User: The target is a YXWGXW repeat-containing protein from Calditrichota.

Target sequence: MKKLSFYIVALIFLSGAFMPARAQIVVKTKPLRPRVVVIKPAQPGSNYVWIAGHWVVKNHRYVWKKGRWVKARPHQKWLNGHWKKNRRGWVWVPGRWMKI

Starting minibinder sequence: GENEPVYSPEEIEALAELVVSKLIALKAEGDPDADERTVQLLLKKNPAELEEVIRRVRAKLEAAGYDLSDVTVDVEDDEETNLYSVYFILPQ

Predicted structure:
Amino acid sequence: MKKLSFYIVALIFLSGAFMPARAQIVVKTKPLRPRVVVIKPAQPGSNYVWIAGHWVVKNHRYVWKKGRWVKARPHQKWLNGHWKKNRRGWVWVPGRWMKI
Amino acid sequence: GENEPVYSPEEIEALAELVVSKLIALKAEGDPDADERTVQLLLKKNPAELEEVIRRVRAKLEAAGYDLSDVTVDVEDDEETNLYSVYFILPQ
Repeated sequence: MKKLSFYIVALIFLSGAFMPARAQIVVKTKPLRPRVVVIKPAQPGSNYVWIAGHWVVKNHRYVWKKGRWVKARPHQKWLNGHWKKNRRGWVWVPGRWMKI
Repeated sequence: GENEPVYSPEEIEALAELVVSKLIALKAEGDPDADERTVQLLLKKNPAELEEVIRRVRAKLEAAGYDLSDVTVDVEDDEETNLYSVYFILPQ
């Protein structure tokens, strides 16, 4: 099972202790990405948070997912994902909700 | 159905100018780690205003010397947020 649903990742991070290790692959070089500039003259309302474009693993490859608005979670803030280097290459660390 | 104006003609013009400015800047960067250049524009829904923004962006790109056959426009309709996501894409 390489899929980690957004829900499962959020549950793992309730304590703020764990980075999900699942749905990760290590690549020697970071994949090519769309260079994306977002122009947001419209937003759905104050109870939405912007989730930036990011990578997910699909069929053993990193696939780009476009940015989108999602409903805010009470008492939590969204932290965007990022690339992390290790000894074997690069892995994408998914974004997560953090309790505040 | 979306018959109420959302954006003034001046706002539509400013948005089109901004999209083109950002696309040209992205193309000029020459980022070797990118395979395409994209401006994602988030708009409140109005089909006629969407069409007009697209038309102006394409006209401005053509006037700036871009081949319109290289210009991709993709539109996603987000029912939950009641917005369009409009993608203006140039190749690397």

All structures and binding effects discussed here are predicted, not measured.

The first trial is E29A, in the binder's first helix, where E29 forms a salt bridge with target R35. Does it cost any binding?

Model: No, predicted binding holds. The variant cannot be placed on the target with confidence, so its contacts are unknown, but the result suggests that this salt bridge is dispensable. The starting design remains the reference, the best design so far and the basis for the next trial.

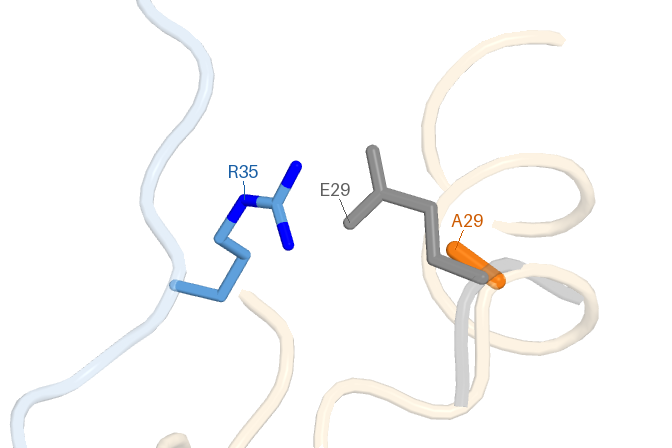
E29A beside target R35, with the old side chain in gray, the new one in orange and the target residue in blue. The close-ups each come from a single predicted structure, whose polar contacts are dashed; only those that persist from model to model count as bonds in the text.

User: Binder T38, in the first strand, makes backbone hydrogen bonds with target R35 and V37 and rests against V36. Is T38E good or bad for binding?

Model: Good, by prediction. E38 keeps those contacts and adds a salt bridge to target K66, which loses its bridge to binder E76. The lysine may be better served by a partner on the strand already fastened to the target. T38E enters the reference.

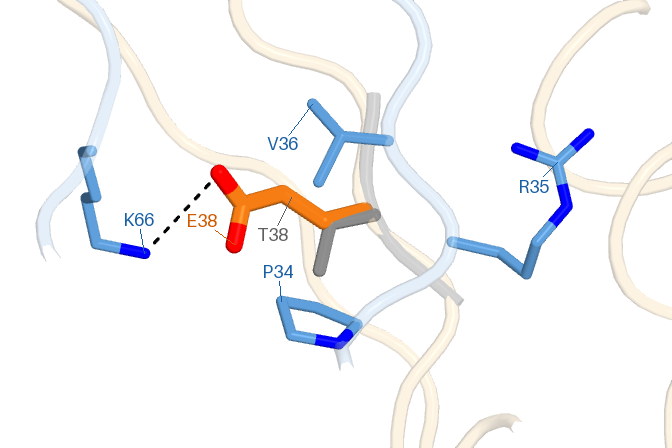
T38E with target P34, R35, V36 and K66.

User: Binder I89, in the third strand, has no lasting contact with the target. What is the predicted binding consequence of I89Q?

Model: None. Q89 finds no steady partner either, which may be why a polar side chain is tolerated. Elsewhere, binder A34 loses contact with target R35, and binder Q40 with target V38, at no evident cost. The reference keeps I89.

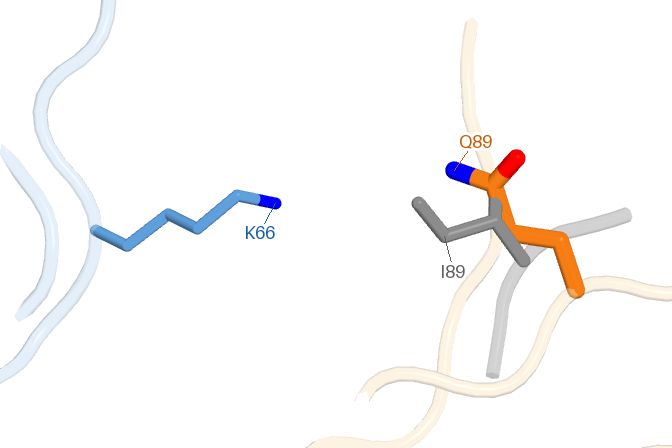
I89Q with target K66.

User: Binder L26, in the first helix, lies against target R35 and V37, and binder loop residue A34 also meets R35. Does L26K/A34G make the association less stable?

Model: Yes, the predicted association is far less stable, and both replacements are dropped. No reliable arrangement emerges. Lysine could be crowded or repelled by target R35, and glycine could loosen the loop, but their effects cannot be separated.

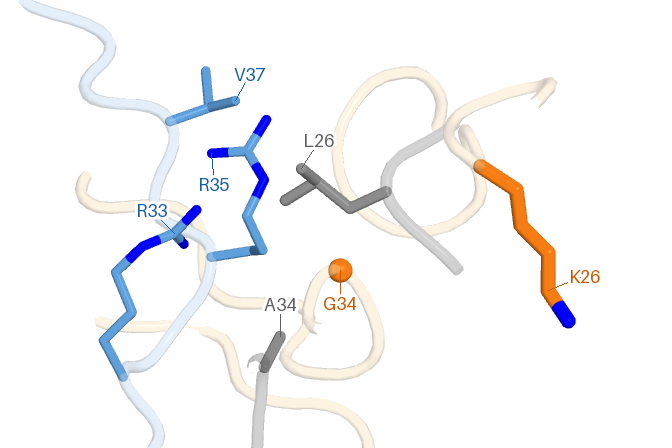
L26K/A34G laid onto the reference pose, with target R33, R35 and V37.

User: Binder V39, in the first strand, sits against target I39. What does V39E do to affinity?

Model: It sharply reduces predicted affinity, so V39 stays. There is no trustworthy pose to inspect. A likely reason is that glutamate puts a charge against a hydrocarbon side chain, which cannot compensate for the water it displaces. Valine also favors a strand more than glutamate does.

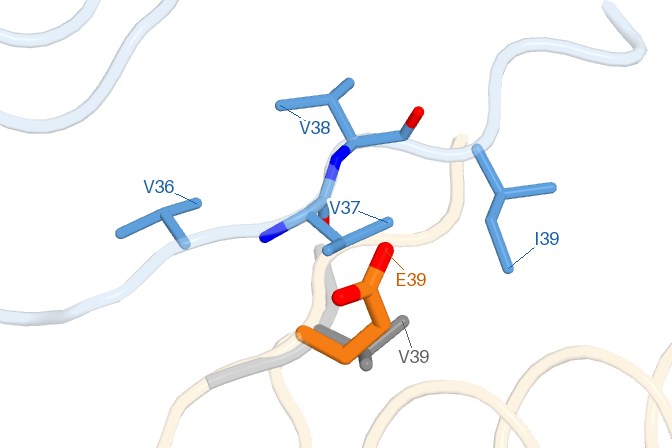
V39E laid onto the reference pose, with target V36, V37, V38 and I39.

User: Further along that strand, binder L41 contacts target I39 and P41. Does L41D cost us binding?

Model: Yes, binding is predicted to weaken, and the reference keeps L41. The variant's placement is uncertain, but short, charged aspartate is plausibly a poor substitute for leucine against the nonpolar surfaces of isoleucine and proline.

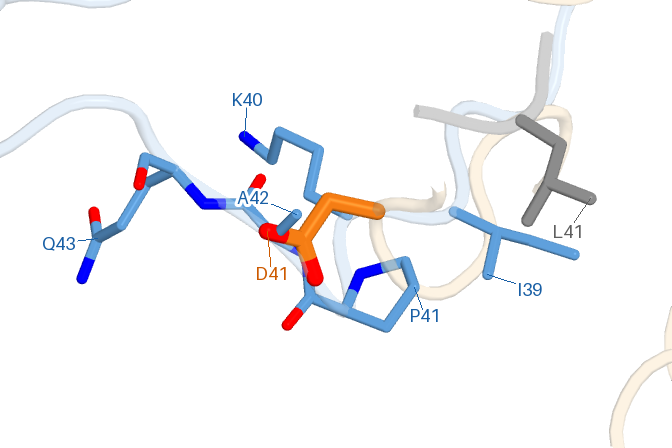
L41D laid onto the reference pose, with target I39, K40, P41, A42 and Q43.

User: In the binder loop before that strand, D33 makes a backbone hydrogen bond with target R33, and A34 touches target R35. Good or bad for binding: D33S/A34M?

Model: Bad, according to the prediction, so neither is kept. The new contacts cannot be assigned. Serine removes a negative charge near a basic stretch of the target, while methionine may be too large for alanine's place. Either could be responsible.

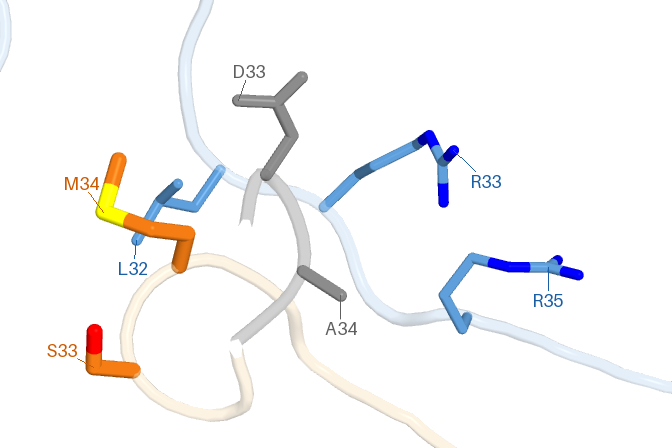
D33S/A34M laid onto the reference pose, with target L32, R33 and R35.

User: A34I/E36L changes the same alanine and binder E36, a first-strand residue whose backbone bonds to target R35. What verdict describes the predicted effect on binding?

Model: Decline. With no dependable pose, the cause is open. Branched isoleucine might crowd the loop, or leucine might forfeit glutamate's attraction to the target's arginines. The reference stays as it is.

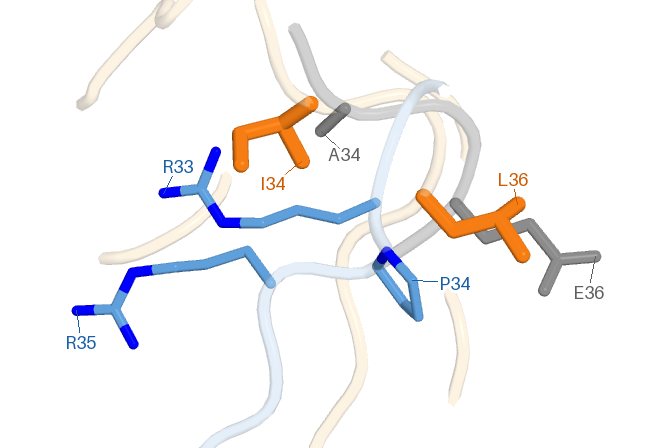
A34I/E36L with target R33, P34 and R35.

User: D33E alone changes the binder loop residue that bonds to the backbone of target R33. Does it destabilize the association?

Model: No, the modelled association becomes more stable, and D33E joins T38E in the reference. E33 makes the same backbone hydrogen bond, so the contacts do not explain the gain. Perhaps the extra methylene lets its charge approach nearby basic residues more easily.

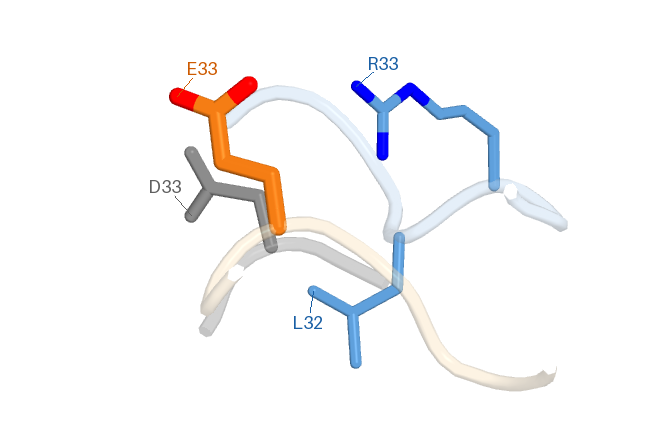
D33E with target L32 and R33.

User: Back at binder L26, the helix residue against target R35 and V37, what does L26Y do to affinity?

Model: It greatly lowers computed affinity and is not carried forward. The ring's contacts are unknown because the complex has no convincing pose. There may be too little room between the binder helix and the target strand for a large, rigid side chain.

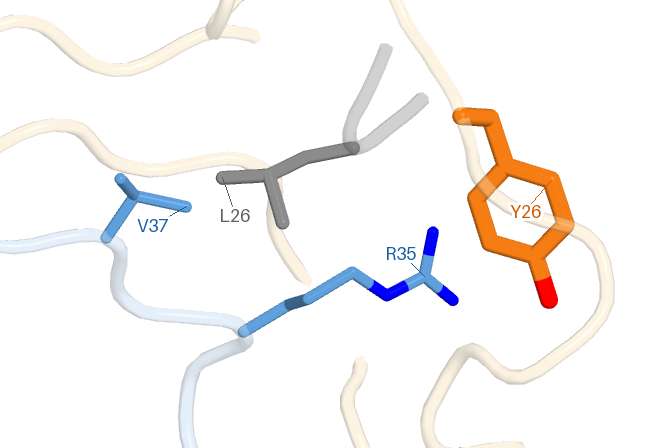
L26Y with target R35 and V37.

User: Binder E36 leans on target P34 and bonds to the backbone of R35, while binder Y87, in the third strand, lies against target K66. Does E36N/Y87F cost anything in binding?

Model: No, it gains predicted binding, and both replacements enter the reference. N36 and F87 keep their predecessors' contacts, leaving the gain unexplained and neither with individual credit. Apparently these contacts need neither the glutamate's charge nor the tyrosine's hydroxyl.

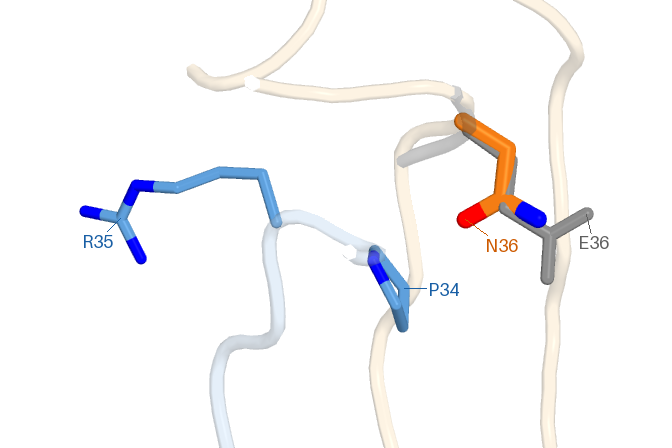
E36N with target P34 and R35.

User: Binder loop residue D31 forms a salt bridge with target R33, and binder V39 touches target I39. Is D31N/V39Y good or bad for binding?

Model: Very bad, the prediction says, and both are discarded. No credible pose is available. Neutral asparagine cannot form the salt bridge, and tyrosine may overfill valine's space. Together with V39E, this hints that position 39 needs a compact nonpolar residue, though D31N could also account for the loss.

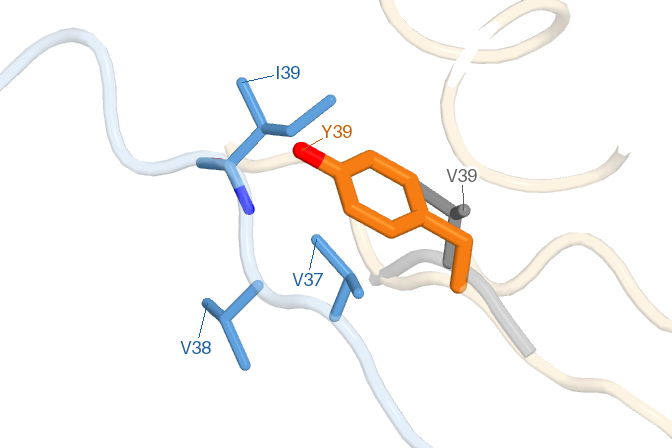
V39Y laid onto the reference pose, with target V37, V38 and I39.

User: Binder V19, in the first helix, only grazes target I39, and binder R37, in the first strand, just reaches target R35. What is predicted for binding with V19T/R37V?

Model: Improvement. Both new residues remain in marginal contact, and binder D35 stops resting against target R33, so the contacts offer no clear cause. Removing a positive charge near target R35 may ease repulsion, but nothing isolates that from V19T. The reference takes both.

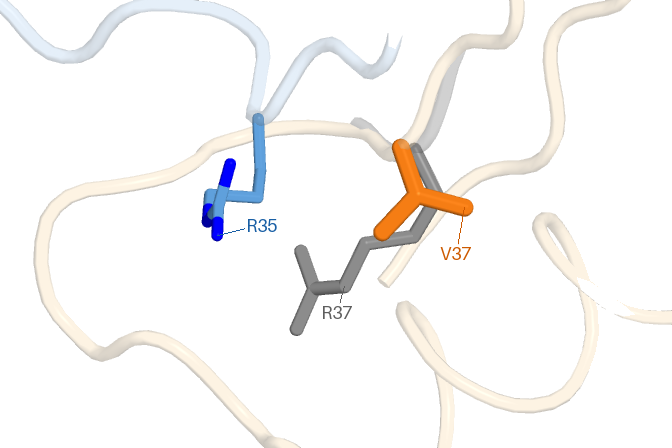
R37V with target R35.

User: Binder L41 now rests against target I39, and binder loop residue T81 against target P44 and Y48. Does L41F/T81W make the association less stable?

Model: Yes, it is predicted to be much less stable, and the reference is unchanged. F41 contacts target I39 and P41, while W81 keeps target Y48 and trades P44 for K71.

Other contacts shift too. Binder L15, D74 and L83 pick up target I39, K66 and Y48, respectively. However, binder E38 loses its salt bridge to target K66, and binder L42 and E80 part from target W50 and Y48. The added bulk may push the interface out of its better fit, although neither replacement can be blamed alone.

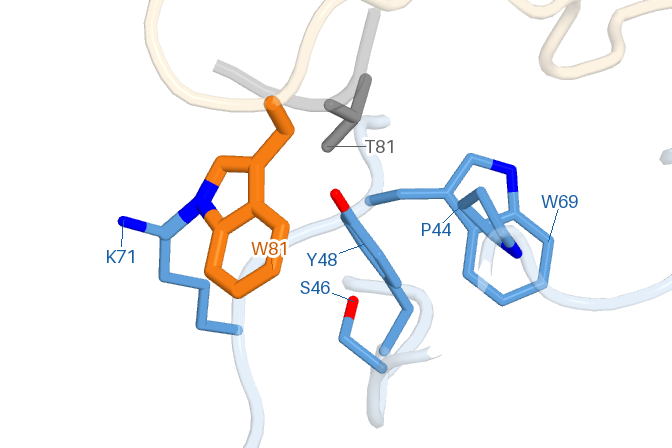
T81W with target P44, S46, Y48, W69 and K71.

User: Binder Y7, in a loop, brushes target P41, and binder L83, in the third strand, contacts target P44. What does Y7F/L83K do to affinity?

Model: Expected affinity falls steeply, so neither is kept. The binding arrangement is unresolved. Lysine may be a poor fit where leucine meets a nonpolar proline ring, but the missing hydroxyl at binder position 7 could matter as well.

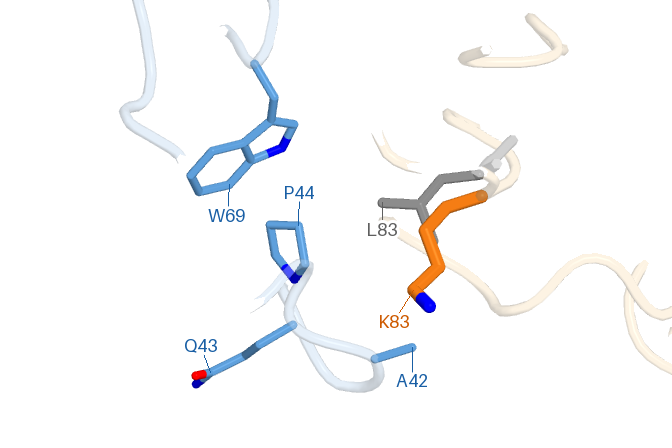
L83K laid onto the reference pose, with target A42, Q43, P44 and W69.

User: Binder Q40, in the first strand, pairs with the backbone of target V37 and I39, lies against W50 and hydrogen-bonds to the backbone of G67. Binder E76, in the second strand, scarcely reaches target K66. Does Q40N/E76L cost binding?

Model: Yes, predicted binding drops, and the reference stands. N40 keeps the strand pairing and touches target V38, but loses W50 and G67. L76 has no steady partner. Binder L42 also loses target W50 while gaining a backbone bond to A42, and binder E33 and D74 gain salt bridges to target K30 and K66, respectively. Asparagine is probably too short to do glutamine's job, though E76L may contribute to the loss.

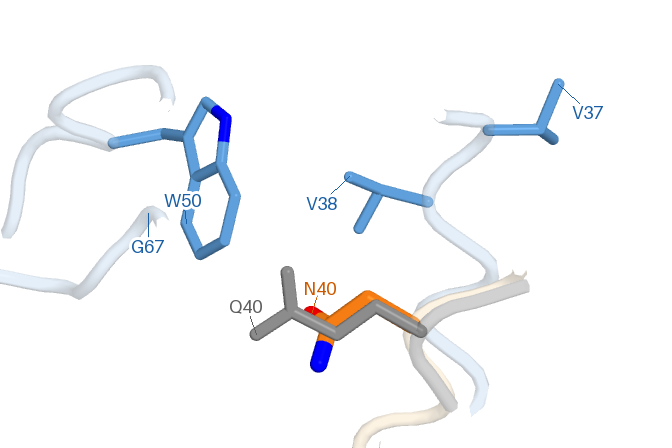
Q40N with target V37, V38, W50 and G67.

User: Binder L26 still meets target R35 and V37, while binder D74, in the second strand, has no persistent target contact. Good or bad for binding: L26A/D74E?

Model: Good, in the prediction, and the pair joins the reference. A26 only skims target R35 and V37, E74 lightly touches target K66, and binder V37 now settles against target R35. A smaller residue at position 26 may let the strands sit closer, consistent with the losses for L26Y and L26K/A34G. D74E may share the credit, however.

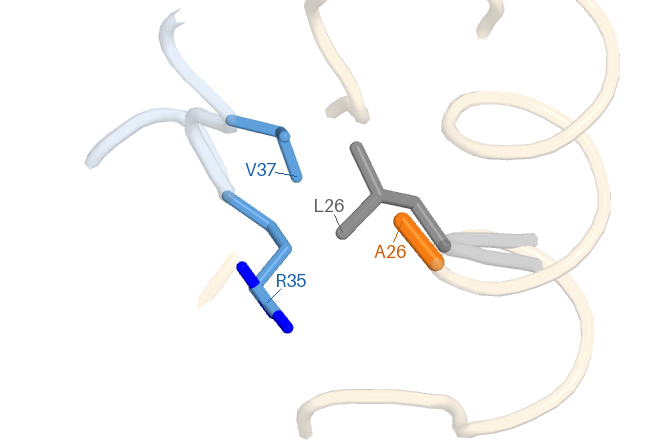
L26A with target R35 and V37.

User: Which design is best overall, and what does this target want from a binder?

Model: The best is the current reference, V19T/L26A/D33E/E36N/R37V/T38E/D74E/Y87F. It is predicted to bind far better than the start, and its interface is modelled with confidence.

Final sequence: GENEPVYSPEEIEALAELTVSKLIAAKAEGDPEADNVEVQLLLKKNPAELEEVIRRVRAKLEAAGYDLSDVTVEVEDDEETNLYSVFFILPQ

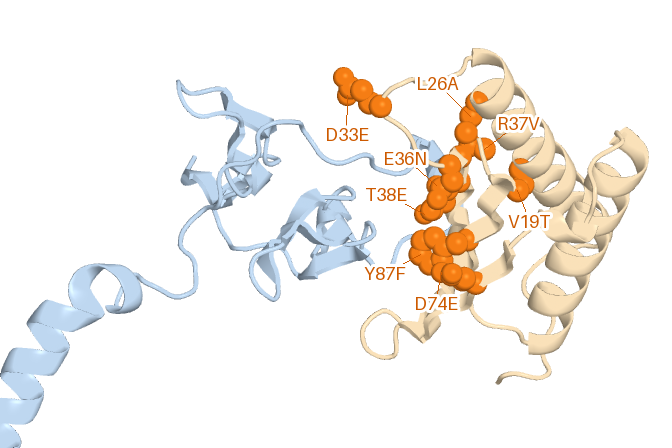
The whole final complex, with the target in pale blue, the binder in pale orange and side chains that differ from the start as orange spheres.

The predictions favor a binder strand that pairs with target R35 through I39, using the backbone at binder positions 36, 38, 40 and 42. Along it, they favor moderately sized aliphatic side chains, V39 and L41, against the patch formed by target I39 and P41, supported by binder L15 and L18. Glutamine at position 40 has the reach for target W50 and G67, and binder L42 also covers W50.

Around this core, they favor acidic side chains facing basic ones: binder E38 for target K66, and binder E33, which in the final design bridges to target K30 and R33. Those are the two gains traced to single replacements. Not every charge is needed, since positions 29 and 36 tolerate neutral residues.

The predictions argue most directly against acidic residues at binder positions 39 and 41 and a bulky ring at 26. More tentatively, because the evidence comes from paired replacements, they favor alanine at 26 and 34, and disfavor large aromatics at 39, 41 and 81, a shorter side chain at 40, and positive charge at 37 and 83.